# Sequence Variants of a Nanobody Against a DUF7691 Family Protein

The target was a DUF7691 family protein from *Nocardia rhamnosiphila*.

Target sequence: MSSHLDTYLLDLPKTRALVGSGDEQLLEVVHRHFGDRMAAADEQFAYLIEAGAPTAYEALRAVINGGPYGHHAFQYRLAYQRLCELTGLDLSANVFSHFRGDFLDEVDKGLASLNVTATSLFYFTLPQVPVPVEQSPEVGYGEWSTDEIAQALHQFRTSVSNGTARQGDPEVTAAVAECLSWMHIAESKPGLGIAGFFHLG

Starting nanobody, numbered sequentially like the target: EVQLVESGGGLVQPGGSLRLSCAASGRTDSLATVGWFRQAPGQEREFVALIRPDINRIDYSDSAKGRFTISRDNAKNTVYLQMNSLKPEDTGVYFCAARGKDQNLLKYWGQGTQVTVSS

Computed backbone of the complex, before any changes:
């Protein structure tokens, strides 16, 4: 079983506020930018759409208008991810494109060895999404707030001052470095956080 | 296979306290994470607290910090959520969830227990 994680740097409250905004112009902008991927999602999930799931366009409209929502959550989650892609910077990395088992726990241990505990990759696996639908058991969503990122970087800088953490698995080391890079980018611009979308592959 | 059963919910006045319990049965020695989530009608499910004993880590949402405490009793295979200084916005169904050591996602879920904070 192979997993992947997509991450976006964005203004978390502003992006969440698009849900239920009624912004029909936004609906058309998203469709223009992501129409091919929305069509591909409809093809991938055609069987479920025939059983009553929304198309990608219908799901996007529902998310922007604040409902109504059906019981097939996957298209609504993808719609929110498109909003994150439109409004944010894609930070997704190859080290998180195919992983298994306890990799995220090992990366969290790596962060903790550098005194970084204010953020956690496990947050991205949580069964939530900023849309009032139940999450599918194969996906996760989470956020690192501006304040959590600032605290994590402060923790890291204190660790460097006091000495280095142990070296470990090179893939884990690279993933730790990637996480720190995301946080450094976020710190360079006021008011940004990170949204993470986990998918079991 | 793991089964989770929540208890301890109820009606309480603002400022009051409740202690939720999540009793686990089955292959409980394989659990890596146990946590609490809540959901009010028409709202998204919200993370409340997590305990990951294998990495000695406890995490709280901002709304829970300073008011709620997650703890574990290994002898009883039970995780607790002590909720103090309860507010009406804490009202909702509280779910216990868990995952195994080789899983990234919370696979096991309880049925939920209702917490209502009302004057």
């Amino acid at each position: 079983m192979s997993s992947h994680l997509d991450t976006y740097l964005l203004d978390l409250p502003k992006t969440r506020a698009l849900v239920g905004s009624g912004d029909e112009q936004l609906l058309e902008v998203v469709h223009r930018h992501f129409g091919d991927r929305m069509a591909a999602a409809d093809e991938q999930f055609a069987y479920l759409i025939e059983a009553g799931a929304p198309t990608a366009y219908e799901a996007l409209r529902a998310v922007i208008n604040g409902g109504p929502y059906g019981h097939h959550a996957f298209q609504y989650r993808l719609a929110y991810q498109r909003l994150c892609e439109l409004t944010g910077l894609d930070l997704s990395a190859n080290v998180f494109s195919h992983f298994r088992g306890d990799f995220l726990d090992e990366v969290d241990k790596g962060l903790a060895s550098l005194n970084v505990t204010a953020t956690s990759l496990f947050y991205f696996t949580l069964p939530q999404v900023p849309v009032p639908v139940e999450q599918s058991p194969e996906v996760g969503y989470g956020e690192w707030s501006t304040d959590e990122i600032a605290q994590a970087l402060h923790q890291f800088r204190t660790s460097v001052s006091n000495g280095t953490a142990r070296q470990g698995d090179p893939e884990v080391t690279a993933a730790v470095a990637e996480c720190l890079s995301w946080m450094h980018i976020a710190e360079s611009k006021p008011g940004l956080g990170i949204a993470g979308f986990f998918h079991l592959g | 296979e793991v089964q989770l059963v929540e208890s301890g919910g109820g009606l309480v006045q603002p400022g009051g306290s409740l202690r939720l319990s999540c009793a686990a049965s089955g292959r409980t020695d394989s659990l890596a994470t146990v946590g609490w989530f809540r959901q009010a009608p028409g709202q998204e499910r919200e993370f409340v607290a997590l305990i990951r004993p294998d990495i000695n880590r406890i995490d709280y949402s901002d709304s829970a910090k300073g008011r709620f405490t997650i703890s574990r009793d290994n002898a009883k295979n039970t995780v607790y959520l002590q909720m103090n200084s309860l507010k009406p916005e804490d009202t909702g169904v509280y779910f216990c969830a868990a995952r195994g050591k080789d899983q990234n996602l919370l696979k096991y879920w309880g049925q939920g227990t209702q917490v209502t904070v009302s004057s």

The structures and binding effects described here are plausible, but all are computed predictions and none was measured.

## 1. Ile55Thr/Arg57His/Arg99Met/Leu105Gly

The first variant changed two CDR2 and two CDR3 residues of the starting nanobody. It was predicted to bind far more weakly, and the parent sequence was retained. In the parent, Arg99 formed a salt bridge with target Asp105, the Arg57 side chain hydrogen-bonded to the backbone of target Thr117 and Thr119, and Leu105 lay against target Thr125, Glu138, Phe198 and Leu200. Ile55 contacted target Lys109. The variant could not be placed with confidence, so its new contacts are unknown. Losing a positive charge and a large nonpolar side chain together probably contributed.

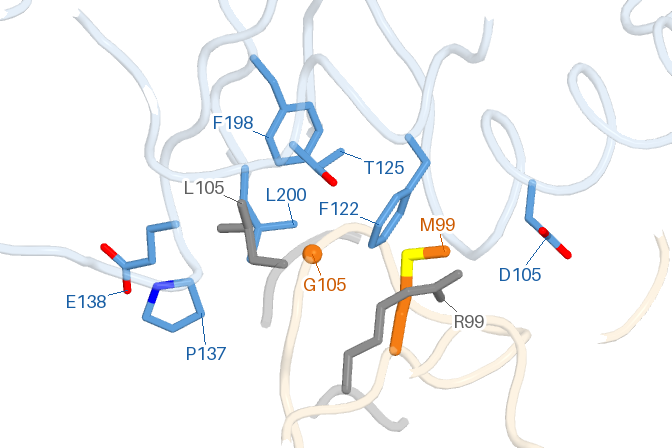
Leu105Gly and Arg99Met near target Asp105, Phe122, Phe198 and Leu200, with old side chains in gray, new ones in orange and target residues in blue. Here and below, any dashes link polar atoms that lie close in one sampled model; only those that persist from model to model count as bonds in the text.

## 2. Ala32Ile/Asp54Asn/Asn104Pro

One substitution was made in each CDR, and the combination was computed to be favorable; it became the new parent sequence. Ile32 came just within reach of target Asp102 and Asp105, where Ala32 had made no steady contact. Asn54 gained a hydrogen bond to target Asp105, plausibly because a neutral amide suits an acidic neighbor better than the original aspartate did. Pro104 gave up the hydrogen bonds of Asn104 to target Gly101 and Thr125, but contacted Leu200 as well as Phe198. The separate contributions were not resolved.

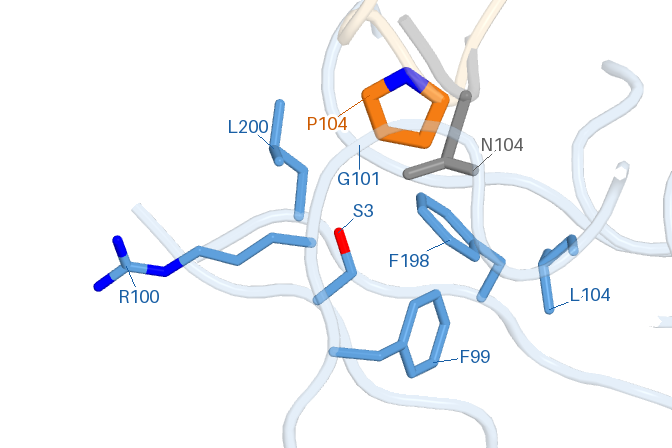
Asn104Pro near target Gly101, Leu104, Phe198 and Leu200.

## 3. Asn54Ser/Arg57Gln/Gln103Tyr

This variant, with two changes in CDR2 and one in CDR3, was predicted to bind far more weakly than the parent sequence and was not carried forward. Tyr103 did gain contacts, a side-chain hydrogen bond to the backbone of target Pro137 and packing against target Leu200. Against that, Ser54 lost the hydrogen bond to target Asp105, and Gln57 kept its contact with target Thr117 but not the hydrogen bonds to the Thr117 and Thr119 backbone. The unchanged Arg52 also lost its salt bridge with target Asp105. The lost polar contacts may have outweighed the new ones.

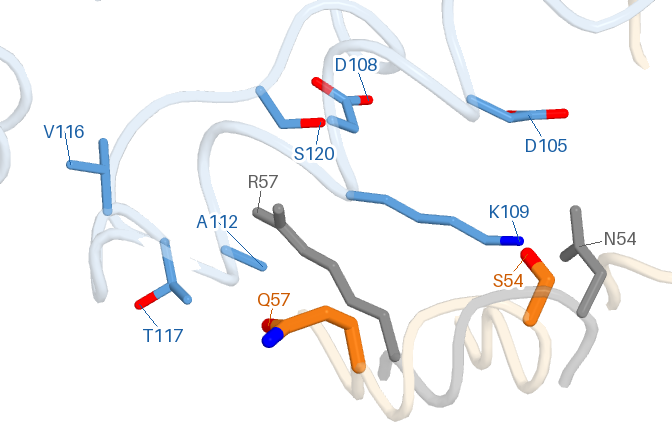
Arg57Gln and Asn54Ser near target Asp105, Lys109, Thr117 and Ser120.

## 4. Val34Tyr/Ile55Leu/Gly100Glu/Leu105Met

Four substitutions spanning all three CDRs were computed to be favorable together, and all four were carried into the parent sequence. Met105 retained the contacts of Leu105 with target Thr125, Glu138, Val139, Phe198 and Leu200, and added Pro137. The long, flexible methionine side chain probably suited this largely nonpolar surface. Leu55 still contacted target Asp105 but no longer Lys109, while Asn54 lost its hydrogen bond to Asp105. Tyr34 made no steady target contact, and Glu100 only grazed target Asp102, so the contacts do not show what either contributed.

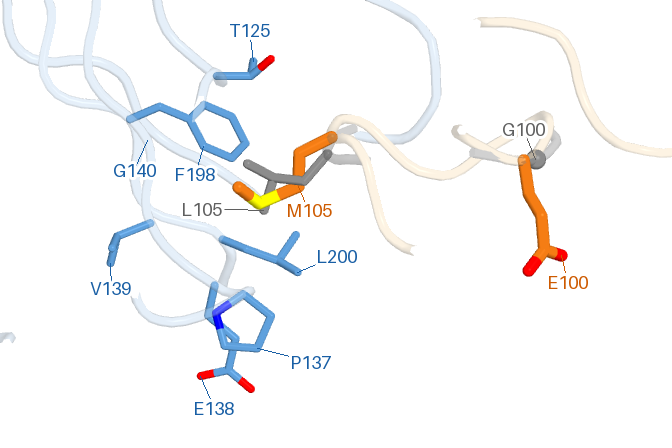
Leu105Met and Gly100Glu near target Thr125, Pro137, Glu138, Phe198 and Leu200.

## 5. Arg52Thr/Leu55Ile/Glu100Gln

With two CDR2 residues and one CDR3 residue altered, the variant was predicted to bind far more weakly, and the parent sequence stood. Arg52 had formed salt bridges with target Asp105 and Asp108, hydrogen-bonded to Ser120 and packed against Phe122. Threonine is short and uncharged and cannot replace those salt bridges, which is the likeliest reason for the drop. No reliable pose was obtained, however, and the effects of Leu55Ile and Glu100Gln remain unseparated.

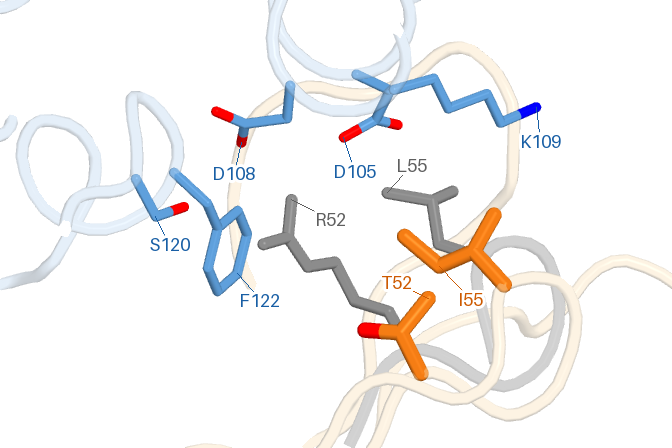
Arg52Thr and Leu55Ile near target Asp105, Asp108, Ser120 and Phe122.

## 6. Arg57Ala/Asp59Leu/Arg99Pro

Replacing three charged residues, two in CDR2 and one in CDR3, was computed to be strongly unfavorable, and the variant was set aside. Ala57 still touched target Thr117 but lost both hydrogen bonds to the Thr117 and Thr119 backbone. Pro99 kept the contact with target Phe122 but not the salt bridges of Arg99 with target Asp102 and Asp105. Leu59 packed on target Tyr123, as Asp59 had. The loss of two positive charges from the binder is a reasonable explanation, although the three effects cannot be divided.

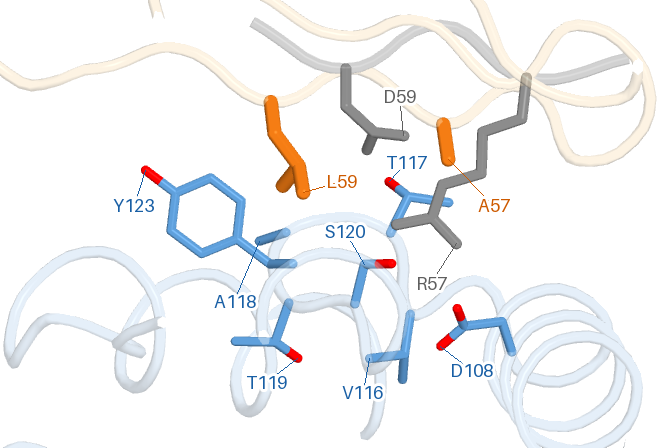
Arg57Ala and Asp59Leu near target Thr117, Thr119, Ser120 and Tyr123.

## 7. Asn54Asp/Leu55Gly/Pro104Asn/Met105Leu

Three of these substitutions restored residues of the starting nanobody; Leu55Gly was new. The variant was predicted to bind far more weakly, leaving the parent sequence unchanged. Asn104 regained its side-chain hydrogen bond to the backbone of target Gly101 and its own backbone hydrogen bond to target Thr125, so the contacts at this position do not explain the result. Elsewhere, Gly55 had no side chain with which to contact target Asp105, Leu105 lost target Leu200, and Arg52 and Arg99 each lost a salt bridge. These losses may account for the outcome.

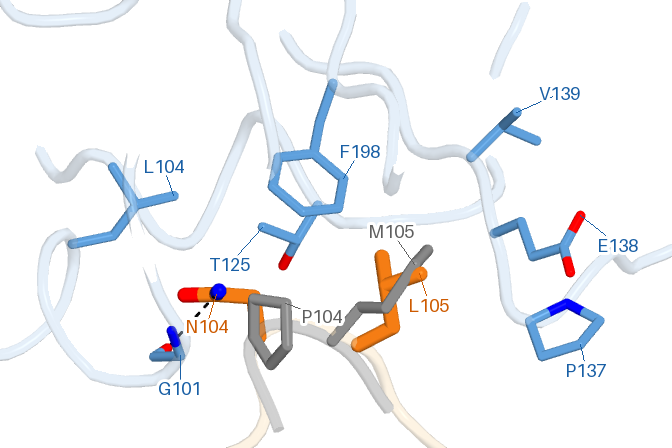
Met105Leu and Pro104Asn near target Gly101, Thr125, Pro137, Glu138 and Phe198.

## 8. Leu55Lys/Asp59Ile/Asp102Arg

Two CDR2 substitutions and one in CDR3 gave a variant computed to be strongly unfavorable, and the parent sequence was kept. The binder's Asp102 lay close to the target's own Asp102, a pairing of like charges, so arginine might have been expected to help there. No such benefit emerged, and without a confident pose the reason cannot be read from contacts. Leu55 had packed on target Asp105 and Asp59 on target Tyr123, and either change may have contributed.

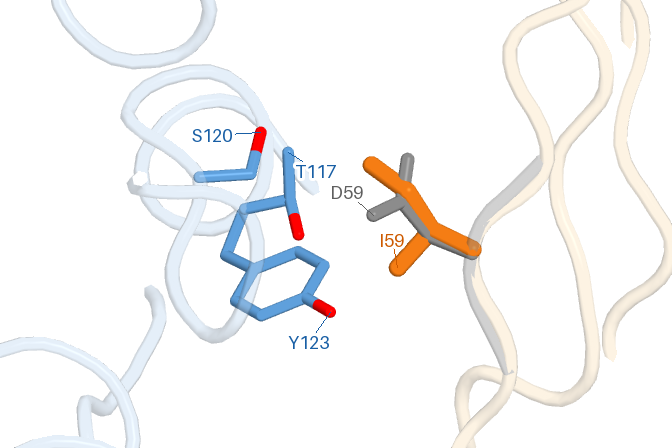
Asp59Ile, laid onto the pose of the parent sequence, near target Thr117, Ser120 and Tyr123.

## 9. Pro53Leu/Ile58Leu/Lys101Arg/Asp102Gly

Two CDR2 and two CDR3 residues were replaced, with essentially no predicted change in binding; the parent sequence was retained. Positions 53 and 58 made no steady target contact before or after, and Arg101, like Lys101, only brushed target Asp102. Gly102 removed the like charge near target Asp102 while its backbone kept the hydrogen bond to that residue. The substitutions mostly conserved character or lay away from the target, which probably explains the neutral result.

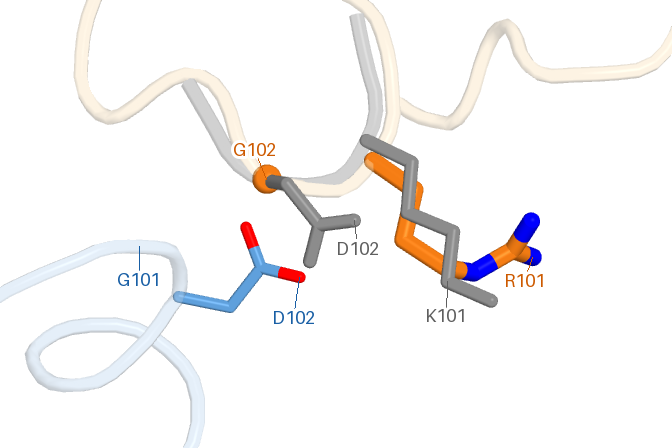
Asp102Gly and Lys101Arg near target Gly101 and Asp102.

## 10. Ile32Leu/Gln103Gly/Leu106Ala

This variant, altered once in CDR1 and twice in CDR3, was predicted to bind far more weakly and was not adopted. Leu106 had packed against target Phe122, whereas Ile32 and Gln103 had made only marginal contacts. Alanine offers much less nonpolar surface to an aromatic ring, so Leu106Ala is a plausible contributor. The new pose was not reliable enough to confirm this.

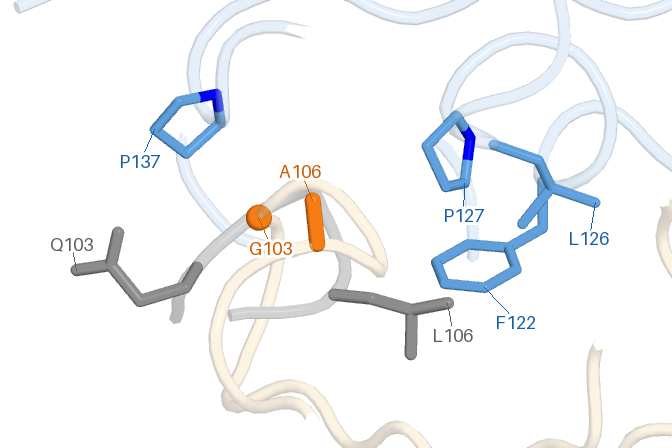
Leu106Ala and Gln103Gly, laid onto the pose of the parent sequence, near target Phe122, Leu126, Pro127 and Pro137.

## 11. Leu50Tyr/Arg52Asn/Leu55Phe/Arg99Leu

Three CDR2 substitutions and one in CDR3 were computed to be strongly unfavorable as a set, so the parent sequence remained in place. Both arginines had formed salt bridges with acidic target residues, Arg52 with Asp105 and Asp108, and Arg99 with Asp102 and Asp105. Neither asparagine nor leucine carries the required charge, a likely cause of the loss. The larger aromatic residues at 50 and 55 may also have mattered, but no confident pose was available to show it.

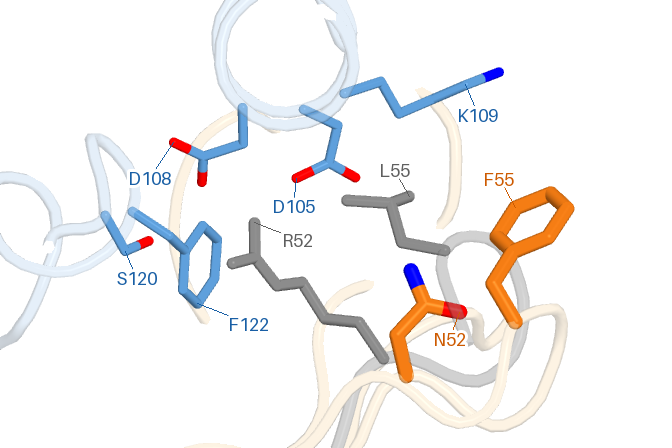
Leu55Phe and Arg52Asn, laid onto the pose of the parent sequence, near target Asp105, Asp108, Lys109 and Phe122.

## 12. Ile32Ala/Pro104Asn/Met105Leu

All three positions reverted to the starting nanobody. The variant was predicted to bind more weakly, and the reversions were not carried forward. Asn104 recovered its hydrogen bonds to target Gly101 and Thr125 but lost contact with Leu200; Leu105 lost Pro137 and Val139; and Ala32 no longer reached the target. Reduced nonpolar contact may have outweighed the recovered hydrogen bonds.

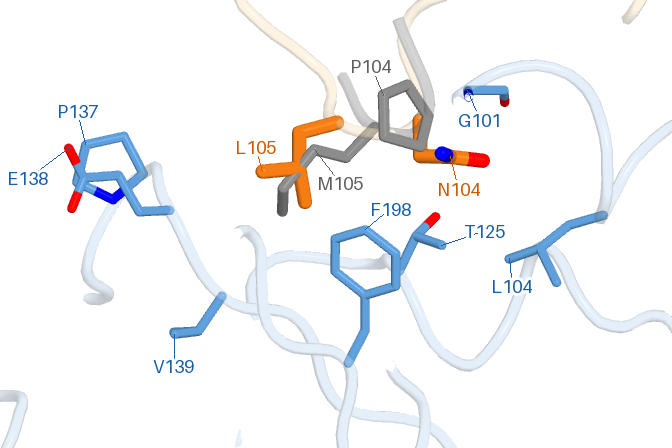
Met105Leu and Pro104Asn near target Gly101, Thr125, Pro137, Val139 and Phe198.

## 13. Asp29Ser/Thr33Asp/Pro53Leu

With two substitutions in CDR1 and one in CDR2, this variant was computed to be unfavorable, and the parent sequence was kept. Positions 29 and 53 made no steady target contact in either form. Thr33 had packed on target Phe122, whereas Asp33 lost that contact and sat close to target Asp105. Repulsion between the two negative charges is the probable reason.

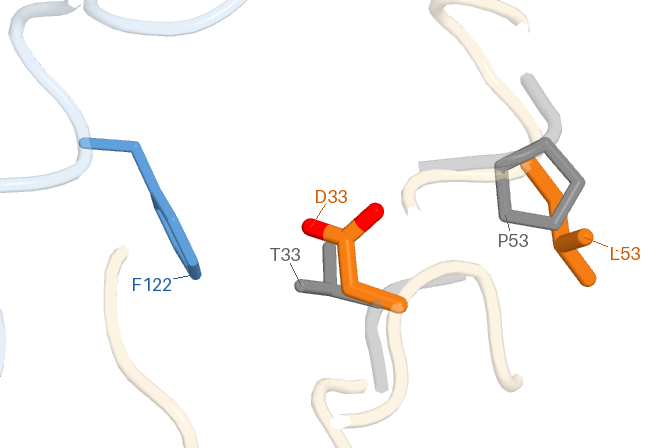
Thr33Asp and Pro53Leu near target Phe122.

## 14. Arg52Tyr/Arg57His/Glu100Asp/Asp102Glu

Two CDR2 arginines and two CDR3 acids were exchanged, and the variant was predicted to bind far more weakly than the parent sequence, which was retained. Tyr52 still packed on target Phe122, but the salt bridges with target Asp105 and Asp108 and the hydrogen bond to Ser120 were gone. His57 kept its hydrogen bond to the Thr117 backbone and lost the one to Thr119. Aromatic contact alone apparently did not compensate for the missing charge at position 52.

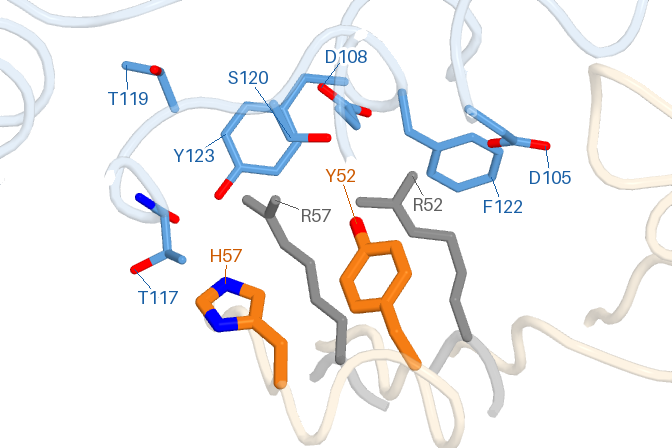
Arg52Tyr and Arg57His near target Asp105, Asp108, Thr117, Thr119 and Phe122.

## 15. Ile32Val/Thr33Ala/Leu50Tyr/Arg99Gln

Two CDR1 residues, one in CDR2 and one in CDR3 were replaced, and the result was computed to be strongly unfavorable; the variant was discarded. Thr33, Leu50 and Arg99 had all contacted target Phe122, and Arg99 had also formed salt bridges with target Asp102 and Asp105. Glutamine is polar but uncharged, so the lost salt bridges probably contributed. No trustworthy pose was obtained to apportion the effect.

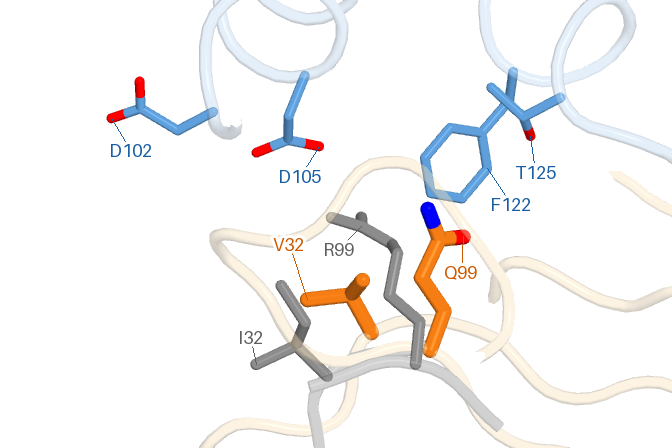
Arg99Gln and Ile32Val near target Asp102, Asp105, Phe122 and Thr125.

## Final Sequence and Design Principles

The best design overall was the variant of section 4, predicted to bind far more tightly than the starting nanobody. It carried Ala32Ile, Val34Tyr, Asp54Asn, Ile55Leu, Gly100Glu, Asn104Pro and Leu105Met.

Final sequence: EVQLVESGGGLVQPGGSLRLSCAASGRTDSLITYGWFRQAPGQEREFVALIRPNLNRIDYSDSAKGRFTISRDNAKNTVYLQMNSLKPEDTGVYFCAAREKDQPMLKYWGQGTQVTVSS

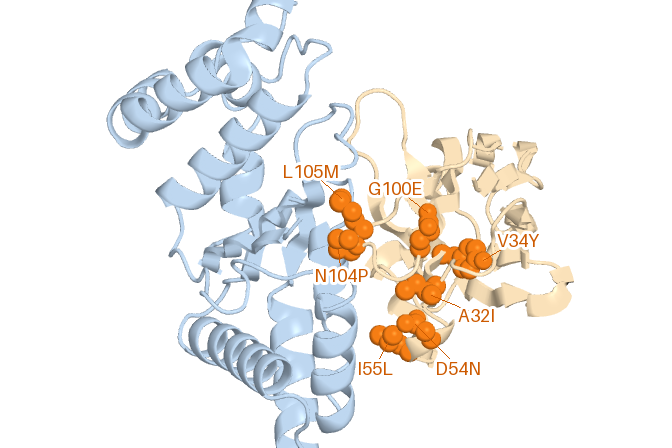
The whole final complex, with the target in pale blue, the binder in pale orange and the side chains that differ from the start as orange spheres.

The predictions favor a binder that meets the acidic patch of target Asp102, Asp105 and Asp108 with positive charge. Arg52 and Arg99 fill this role, and every variant that replaced either was computed to be strongly unfavorable, whether the new residue was polar, nonpolar or aromatic. Arg57 is best kept for its hydrogen bonds to the backbone of target Thr117 and Thr119, since glutamine, alanine and histidine all appeared in much weaker variants.

Around target Phe122, the predictions favor Thr33, Leu50 and Leu106, and an added acid at position 33 is best avoided. At the surface formed by target Pro137, Val139, Phe198 and Leu200, they favor nonpolar side chains, with Pro104 and Met105 preferred over the original Asn104 and Leu105 as a pair. Leu55 and Asp59 also seem worth retaining, though the evidence there is less direct. Positions 53, 58, 101 and 102 accepted one set of mild changes, but arginine or glutamate at 102 occurred only in much weaker variants.

Every variant combined several substitutions, so these preferences describe patterns rather than isolated effects.